Interviewer: The target is aspartate 1-decarboxylase from Acidobacteriota: MNRQMLRSKIHRIAVTECNVEYEGSLTLDPLIMREAGMVPFERIDVYDVDNANRFSTYLIEGRPGSGQCCVNGAAARLVSMGDKLILASYCTVEDEDLADHEPQIVVVGEANRIKEVKGSEGAGVRV

The starting design is an antibody Fv: VH: EVQLVESGGGLVQPGGSLRLSCAASGFTFSYAYMHWVRQAPGKGLEWVGLIDPSDGTTIYDPKFQDRATISADNSKNTAYLQMNSLRAEDTAVYYCARDYIIPFDYWGQGTLVTVSS VL: DIQMTQSPSSLSASVGDRVTITCRASRDIRFRLNWYQQKPGKAPKVLIYYADYLEEGVPSRFSGSGSGTDYTLTISSLQPEDFATYYCLQGRSDLATFGQGTKVEIK

Structure prediction before any mutation:
């Protein structure tokens, strides 16, 4: 039996740009993406902490080291500049692997600097 | 643009202390981790410790834990390294380095500390 | 804490040679490995960050690779200005750790 399990989450990342005219996507700093174990074109769920809107989209790479979090396309109407988002990725986990499953959580701070990485691979790591 | 300038080096007697300054400009000081790194003559780089100026958190290499203190004054955009109980093997160039988004992307020029009788 | 083993400690090479320097971490550091170049009397300069991102202004003959515990700096065609000491740095844990350095000398 398989379950849909949280794979990773980026907690409280600030929207740095909105581009309603572009193809639907979320442009994310690849250093943050890599810390979260996320990859380009991966589907993510987005939760806006400031207004409770929710949507799904996919990732594209921004500029490394920029702290970029840009919401593109129609979803840009669902967020405002500076809103705090939760970006969540999910995976399929077999029942026999559940005991070893640990979601990876990246917490960001000012300028979307990575403050903390939680989970088996990234607990207590920074920079 | 971004500049880091160390000062406070010089000749120190064994058993003495040093207090080094790292004056920062060209970026938001509290958003960066500030690191101290030293290099003895002809030797490799040795990490001393860091401070997060936003909350005062410090982390030290265990080798220095008992005798080093790193601090910051956000109103002066300045990080400090205090070391006590100096020995000849503490003779080194002391660097500060910025850890913003790209680790150690800017370094100061270094300040030489010589510990001799 | 994490130990970094950098090899070789020194090497001799000629202009035009391909040079490879390795760093091995005592445990997985998940791409949090950076490379620095230092010339005598100067502060270190970042070349590669986060395993394989090239810093702006660094020549494309420099590249980084690796994952997990094993990381590599490659200089595809050594130039006269590349004779220097190279250091890796990891920042995965609550400590930062340099490798011991690799001196690249003219043959």
């Amino acid at each position: 039996m398989n379950r849909q399990m949280l794979r990773s989450k980026i907690h409280r990342i600030a929207v740095t740009e909105c581009n309603v005219e572009y193809e639907g996507s979320l442009t994310l700093d690849p250093l943050i993406m890599r810390e979260a174990g996320m990859v380009p074109f991966e589907r993510i769920d987005v939760y806006d902490v400031d207004n409770a809107n929710r949507f799904s989209t996919y990732l594209i790479e921004g500029r490394p080291g920029s702290g970029q979090c840009c919401v593109n396309g129609a979803a840009a109407r669902l967020v405002s500049m500076g809103d705090k988002l939760i970006l969540a990725s999910y995976c399929t986990v077999e029942d026999e692997d559940l005991a070893d499953h640990e979601p990876q959580i990246v917490v960001v701070g000012e300028a979307n600097r990575i403050k903390e990485v939680k989970g088996s691979e990234g607990a207590g790591v920074r920079v | 643009e971004v500049q880091l300038v160390e000062s406070g080096g010089g000749l120190v007697q064994p058993g003495g202390s040093l207090r080094l300054s790292c004056a920062a400009s060209g970026f938001t000081f509290s958003y960066a981790y500030m690191h101290w790194v030293r290099q003895a003559p002809g030797k490799g780089l040795e990490w001393v410790g860091l401070i997060d100026p936003s909350d005062g958190t410090t982390i030290y290499d265990p080798k220095f834990q008992d005798r080093a203190t790193i601090s910051a004054d956000n109103s002066k955009n300045t990080a400090y390294l205090q070391m006590n109980s100096l020995r000849a093997e503490d003779t080194a160039v002391y660097y500060c380095a910025r850890d913003y988004i790209i680790p150690f992307d800017y370094w100061g020029q270094g300040t030489l500390v010589t510990v001799s009788s | 804490d994490i130990q970094m083993t950098q090899s070789p400690s020194s090497l001799s090479a000629s202009v035009g040679d391909r040079v490879t320097i390795t760093c091995r971490a005592s445990r997985d550091i998940r791409f949090r490995l950076n490379w620095y170049q230092q010339k005598p009397g100067k502060a270190p300069k970042v070349l590669i960050y986060y395993a394989d991102y090239l810093e702006e202004g660094v020549p494309s003959r420099f590249s980084g690779s690796g994952s997990g515990t094993d990381y590599t700096l490659t200089i595809s065609s050594l130039q006269p200005e590349d004779f220097a000491t190279y250091y890796c740095l990891q920042g995965r844990s609550d400590l930062a750790t340099f490798g011991q350095g690799t001196k690249v000398e003219i043959k």

How does it sit?

Designer: All structures and binding outcomes here come from computation, not experiment. Numbering runs sequentially along each chain. HC and LC mark the antibody's heavy and light chains, and unmarked residues are the target's.

HC Tyr33 lies against Arg113 and Arg126, while HC Asp52 forms salt bridges with Arg113 and Lys115. The light chain covers the helix bearing Leu31, Arg34 and Glu35, using LC Phe31, LC Tyr50, LC Tyr53 and LC Arg32.

Interviewer: What happens with lysine in place of LC Tyr53, in CDR-L2?

Designer: The design ranks far lower, so we keep the start. The tyrosine rests on Pro30, Leu31, Arg34 and Pro64; with lysine, the model cannot place the antibody reliably. A flexible cation probably suits this largely nonpolar patch poorly, especially beside an arginine.

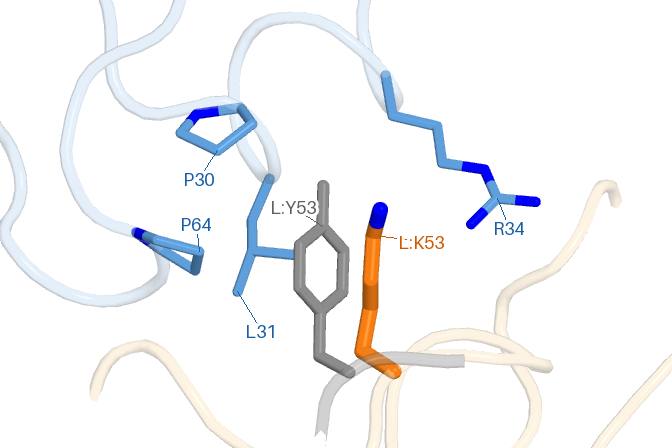
Lysine in place of LC Tyr53 near Pro30, Leu31, Arg34 and Pro64, with the old side chain gray, the new one orange and target residues blue. Throughout, dashed lines are the polar contacts of just the one model drawn; the text follows the consensus of the predictions, so the two can differ.

Interviewer: And leucine in place of HC Ser54, in CDR-H2?

Designer: Predicted affinity is essentially unchanged, and serine stays. It only grazes Arg113 and Lys115, whereas leucine reaches Glu110. A greasy contact in such charged surroundings seems to add little.

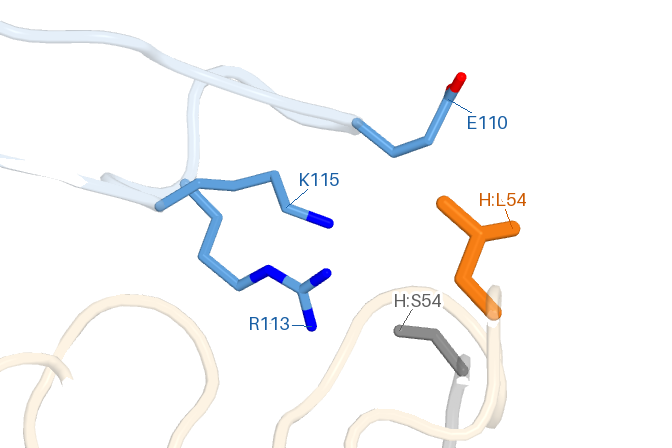
Leucine in place of HC Ser54, with Glu110, Arg113 and Lys115.

Interviewer: What about methionine in place of HC Ile101, in CDR-H3?

Designer: It ranks better and becomes the current lead. Isoleucine touches Gly65 and Ser66. Methionine keeps Gly65 and extends to Ile32, Asn112 and Arg113, so its longer, unbranched chain may fit this surface more fully. LC Phe31 also gains contact with Glu35.

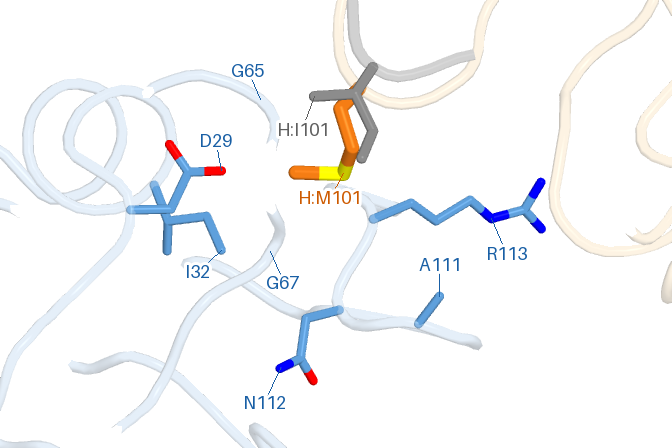
Methionine in place of HC Ile101, with Ile32, Gly65, Asn112 and Arg113.

Interviewer: Suppose we combine phenylalanine in place of HC Tyr33, in CDR-H1, with glutamate in place of HC Ser54.

Designer: Predicted affinity increases, and both join the current lead. The ring gives up a hydrogen bond to the Lys115 backbone but keeps Arg113 and picks up Arg126. Glutamate turns serine's hydrogen bond with Arg113 into salt bridges with Arg113 and Lys115, despite nearing the like-charged Glu110. LC Arg30 also pairs with Glu121. The added acid plausibly suits this basic patch, but neither substitution can be credited alone.

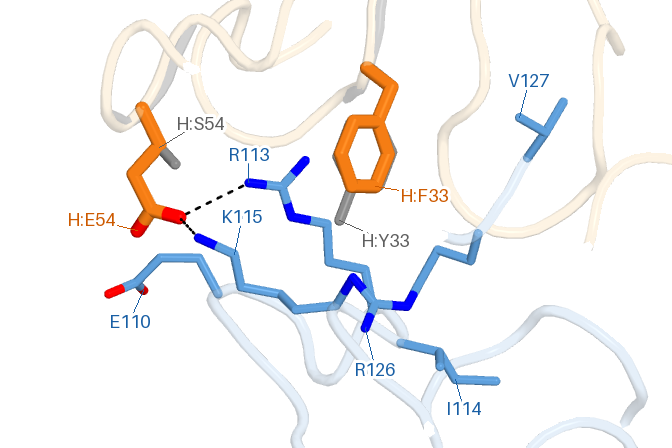
Phenylalanine in place of HC Tyr33 and glutamate in place of HC Ser54, with Glu110, Arg113, Lys115 and Arg126.

Interviewer: How about serine in place of HC Asp52, in CDR-H2, with valine in place of LC Asp94, in CDR-L3?

Designer: That design ranks far worse and is dropped. Valine settles against Val125 and Val127, where aspartate barely reaches the target. Serine, however, loses both salt bridges, and HC Glu54 and HC Asp55 let go of Lys115. I suspect the broken charge network, though the pairing leaves that open.

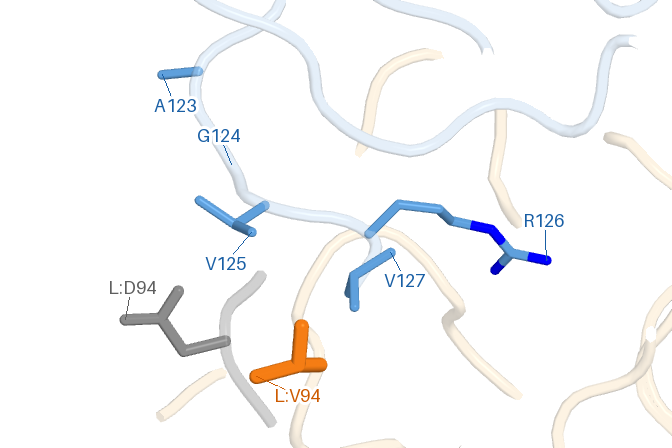
Valine in place of LC Asp94, with Gly124, Val125 and Val127.

Interviewer: What does phenylalanine in place of HC Tyr100, in CDR-H3, do?

Designer: It ranks about level, so tyrosine remains. A glancing contact with Ala111 and Arg113 becomes closer packing, to no evident benefit. The hydroxyl appears to matter little.

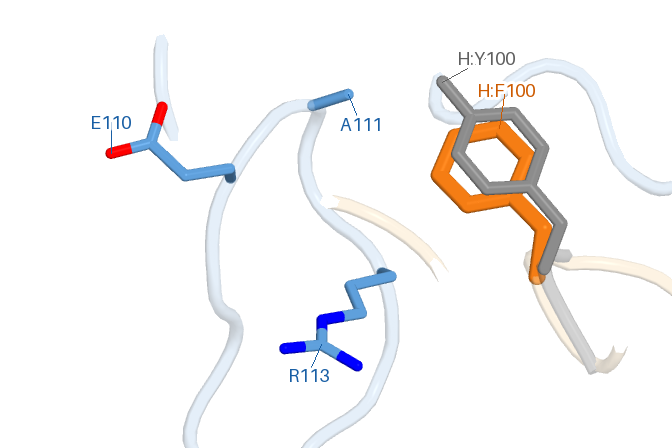
Phenylalanine in place of HC Tyr100, with Glu110, Ala111 and Arg113.

Interviewer: And phenylalanine in place of HC Pro103, in the same loop?

Designer: That is expected to hurt, and proline stays. Neither residue holds a steady target contact, so the effect looks indirect. HC Met101 and HC Ile102 gain Ile114, while LC Phe31 loses Glu35 and LC Arg30 loses a hydrogen bond to the Arg34 backbone. Proline may help set the loop's shape.

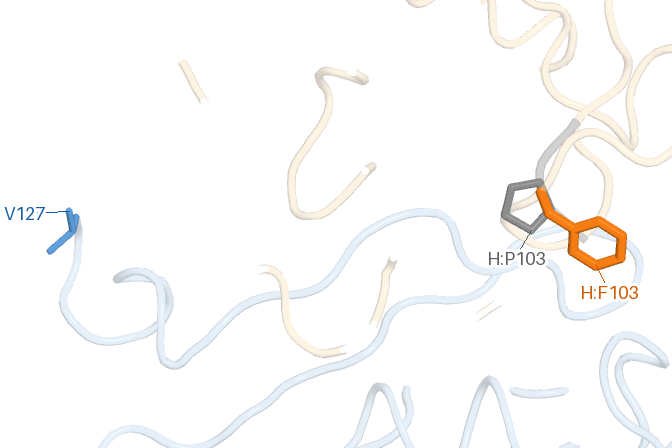
Phenylalanine in place of HC Pro103, with Val127.

Interviewer: What of glutamate in place of HC Phe33, alongside tyrosine in place of LC Phe31, in CDR-L1?

Designer: By the model, this design is much less likely to bind, and neither is kept. Glutamate replaces ring packing on Arg113 and Arg126 with salt bridges, while HC Glu54 loses its bridge to Arg113. The tyrosine retains Arg34 but not Glu35. The acids may compete for one arginine, although either substitution could be responsible.

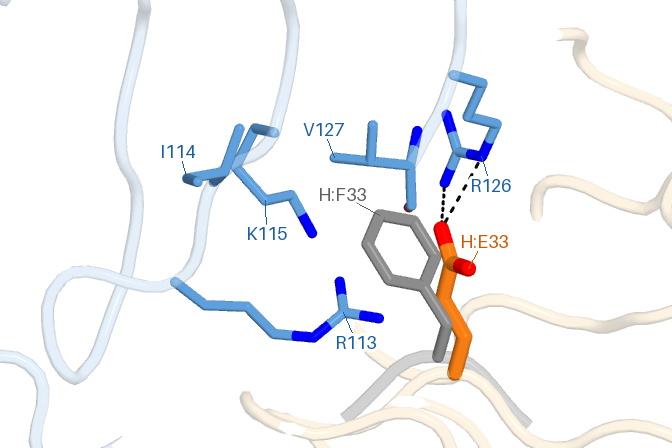
Glutamate in place of HC Phe33, with Arg113, Lys115 and Arg126.

Interviewer: And tryptophan in place of HC Phe33?

Designer: It ranks higher and becomes the current lead. Tryptophan keeps Arg113 and Arg126 and adds Lys115 and Val125. Its broad, electron-rich ring probably makes a better platform for these long, positive side chains. HC Asp55 loses its bridge to Lys115, but LC Arg30 gains one to Glu35.

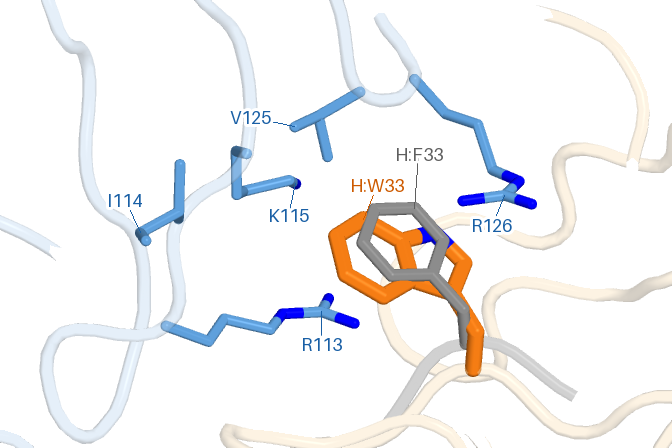
Tryptophan in place of HC Phe33, with Arg113, Lys115, Val125 and Arg126.

Interviewer: What comes of leucine in place of HC Asp52?

Designer: Predicted affinity decreases sharply, so aspartate stays. Leucine touches Arg113 but cannot replace the salt bridges, and HC Trp33 comes away from Arg113, Lys115 and Val125. This lone substitution suggests that the aspartate both pairs the charges and supports the ring's packing.

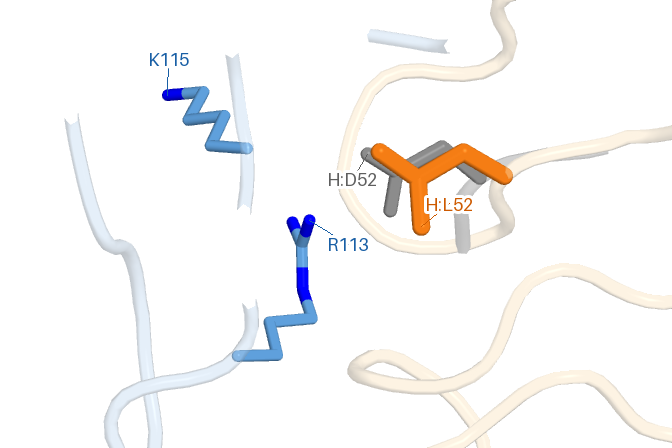
Leucine in place of HC Asp52, with Arg113 and Lys115.

Interviewer: How does aspartate in place of LC Phe31 fare?

Designer: It ranks far lower and is set aside. A salt bridge to Arg34 replaces packing on Arg34 and Glu35, and across the interface HC Trp33 loses Val125 and Arg126. Covering the helix seems worth more than an ion pair, and Glu35 may repel the new acid.

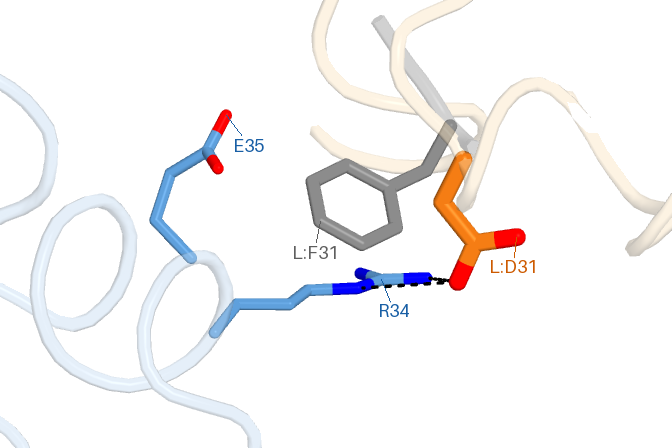
Aspartate in place of LC Phe31, with Arg34 and Glu35.

Interviewer: What about leucine in place of HC Tyr100?

Designer: The ranking hardly moves, and the current lead stands. Contact shifts from Ala111 to Arg113, and a few packing contacts elsewhere lapse. As phenylalanine is also neutral, this position appears tolerant of large nonpolar side chains.

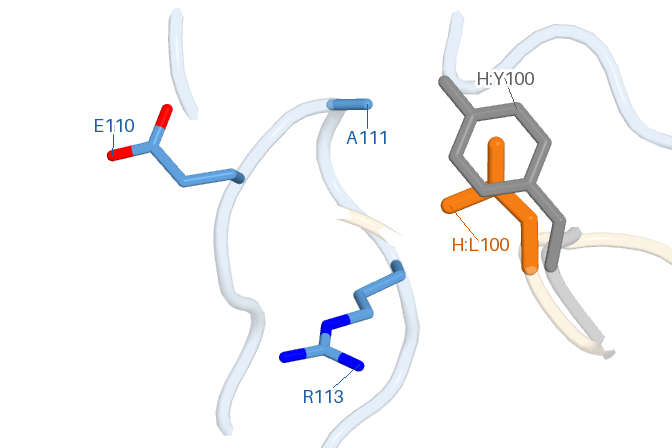
Leucine in place of HC Tyr100, with Glu110, Ala111 and Arg113.

Interviewer: Consider glutamate in place of HC Asp52, plus glutamate in place of LC Asp94.

Designer: The pair is expected to hurt greatly, so both aspartates remain. HC Glu52 bridges to Lys115 but misses Arg113, and HC Trp33 loses Lys115 and Val125. LC Glu94 merely brushes Val127, where aspartate has no lasting contact. Length may matter as well as charge at HC position 52, though this design does not isolate it.

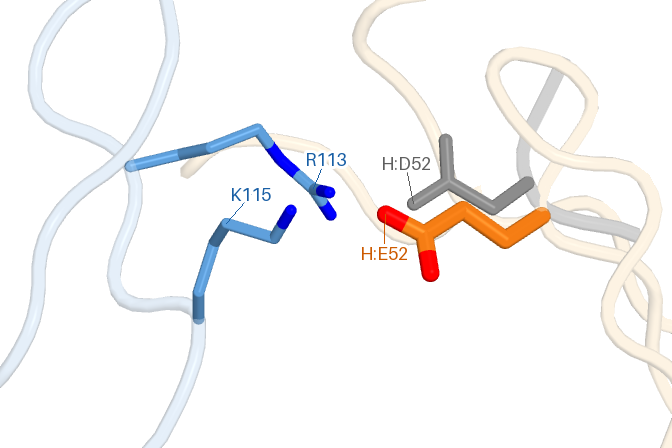
Glutamate in place of HC Asp52, with Arg113 and Lys115.

Interviewer: And tyrosine in place of LC Arg32, in CDR-L1, with phenylalanine in place of LC Tyr50, in CDR-L2?

Designer: This ranks far worse, and neither carries forward. LC Tyr32 hydrogen-bonds to Glu35 but lacks arginine's salt bridge and its bonds to the Gly122 and Ala123 backbone. LC Phe50 has no hydroxyl to offer Glu35. Both rings now touch Arg126, which loses its bridge to HC Asp99. Weaker pairing with Glu35 and a disturbed Arg126 are plausible causes, but the two substitutions cannot be separated.

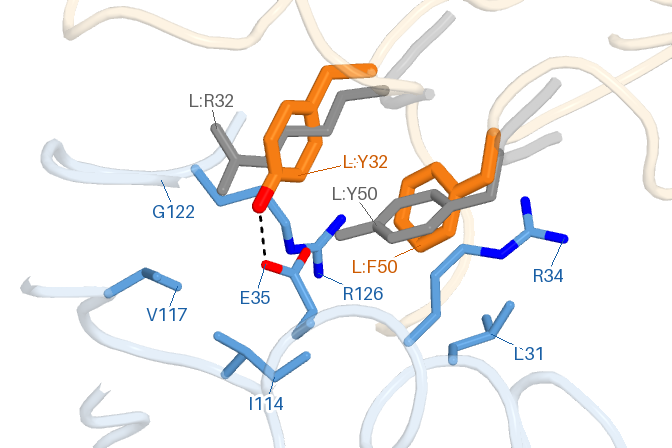
Tyrosine in place of LC Arg32 and phenylalanine in place of LC Tyr50, with Leu31, Glu35, Gly122 and Arg126.

Interviewer: What happens with asparagine in place of LC Arg92, in CDR-L3?

Designer: The design is less likely to bind, by the model, so arginine stays. It lies along Val125, and their backbones share a hydrogen bond, whereas asparagine only skims Gly122. That hold apparently outweighs any repulsion from nearby Arg126.

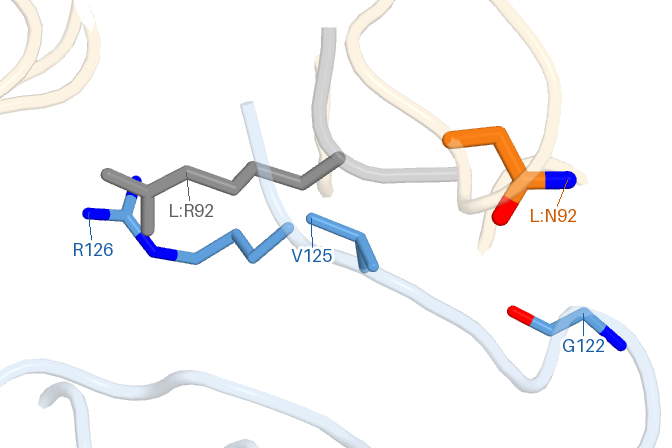
Asparagine in place of LC Arg92, with Gly122, Val125 and Arg126.

Interviewer: Which design is best overall?

Designer: The one carrying HC Trp33, HC Glu54 and HC Met101. It ranks far higher than the start, and its interface is confidently predicted. Its sequence is: VH: EVQLVESGGGLVQPGGSLRLSCAASGFTFSYAWMHWVRQAPGKGLEWVGLIDPEDGTTIYDPKFQDRATISADNSKNTAYLQMNSLRAEDTAVYYCARDYMIPFDYWGQGTLVTVSS VL: DIQMTQSPSSLSASVGDRVTITCRASRDIRFRLNWYQQKPGKAPKVLIYYADYLEEGVPSRFSGSGSGTDYTLTISSLQPEDFATYYCLQGRSDLATFGQGTKVEIK

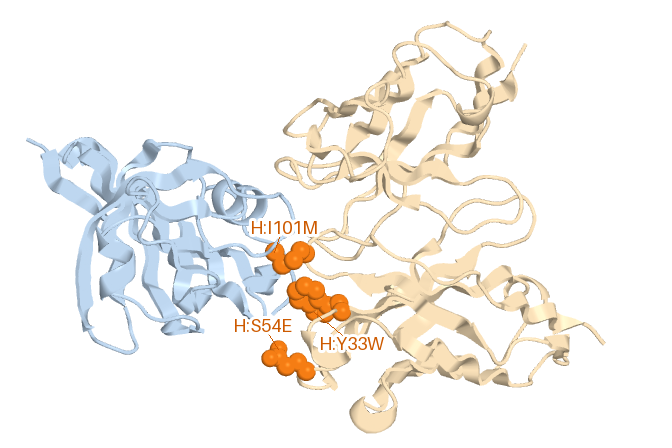
The whole final complex, with the target pale blue, the binder pale orange and side chains differing from the start as orange spheres.

Interviewer: So what does this target want from a binder?

Designer: Around Arg113, Lys115 and Arg126, the predictions favor a broad aromatic ring at HC position 33 and a short acid at HC position 52. Glutamate at HC position 54 fits too, though it improves the ranking only as part of a pair. HC position 101 suits a long, flexible hydrophobe reaching Ile32, while HC position 100 is forgiving.

Over the helix, they favor keeping the rings of LC Phe31 and LC Tyr53 and, less certainly, LC Arg32 and LC Tyr50 as partners for Glu35. LC Arg92 is best left along Val125.

They argue against trading packed rings for charges, even when a salt bridge results, against removing the charge of HC Asp52, and against a bulky ring in place of HC Pro103.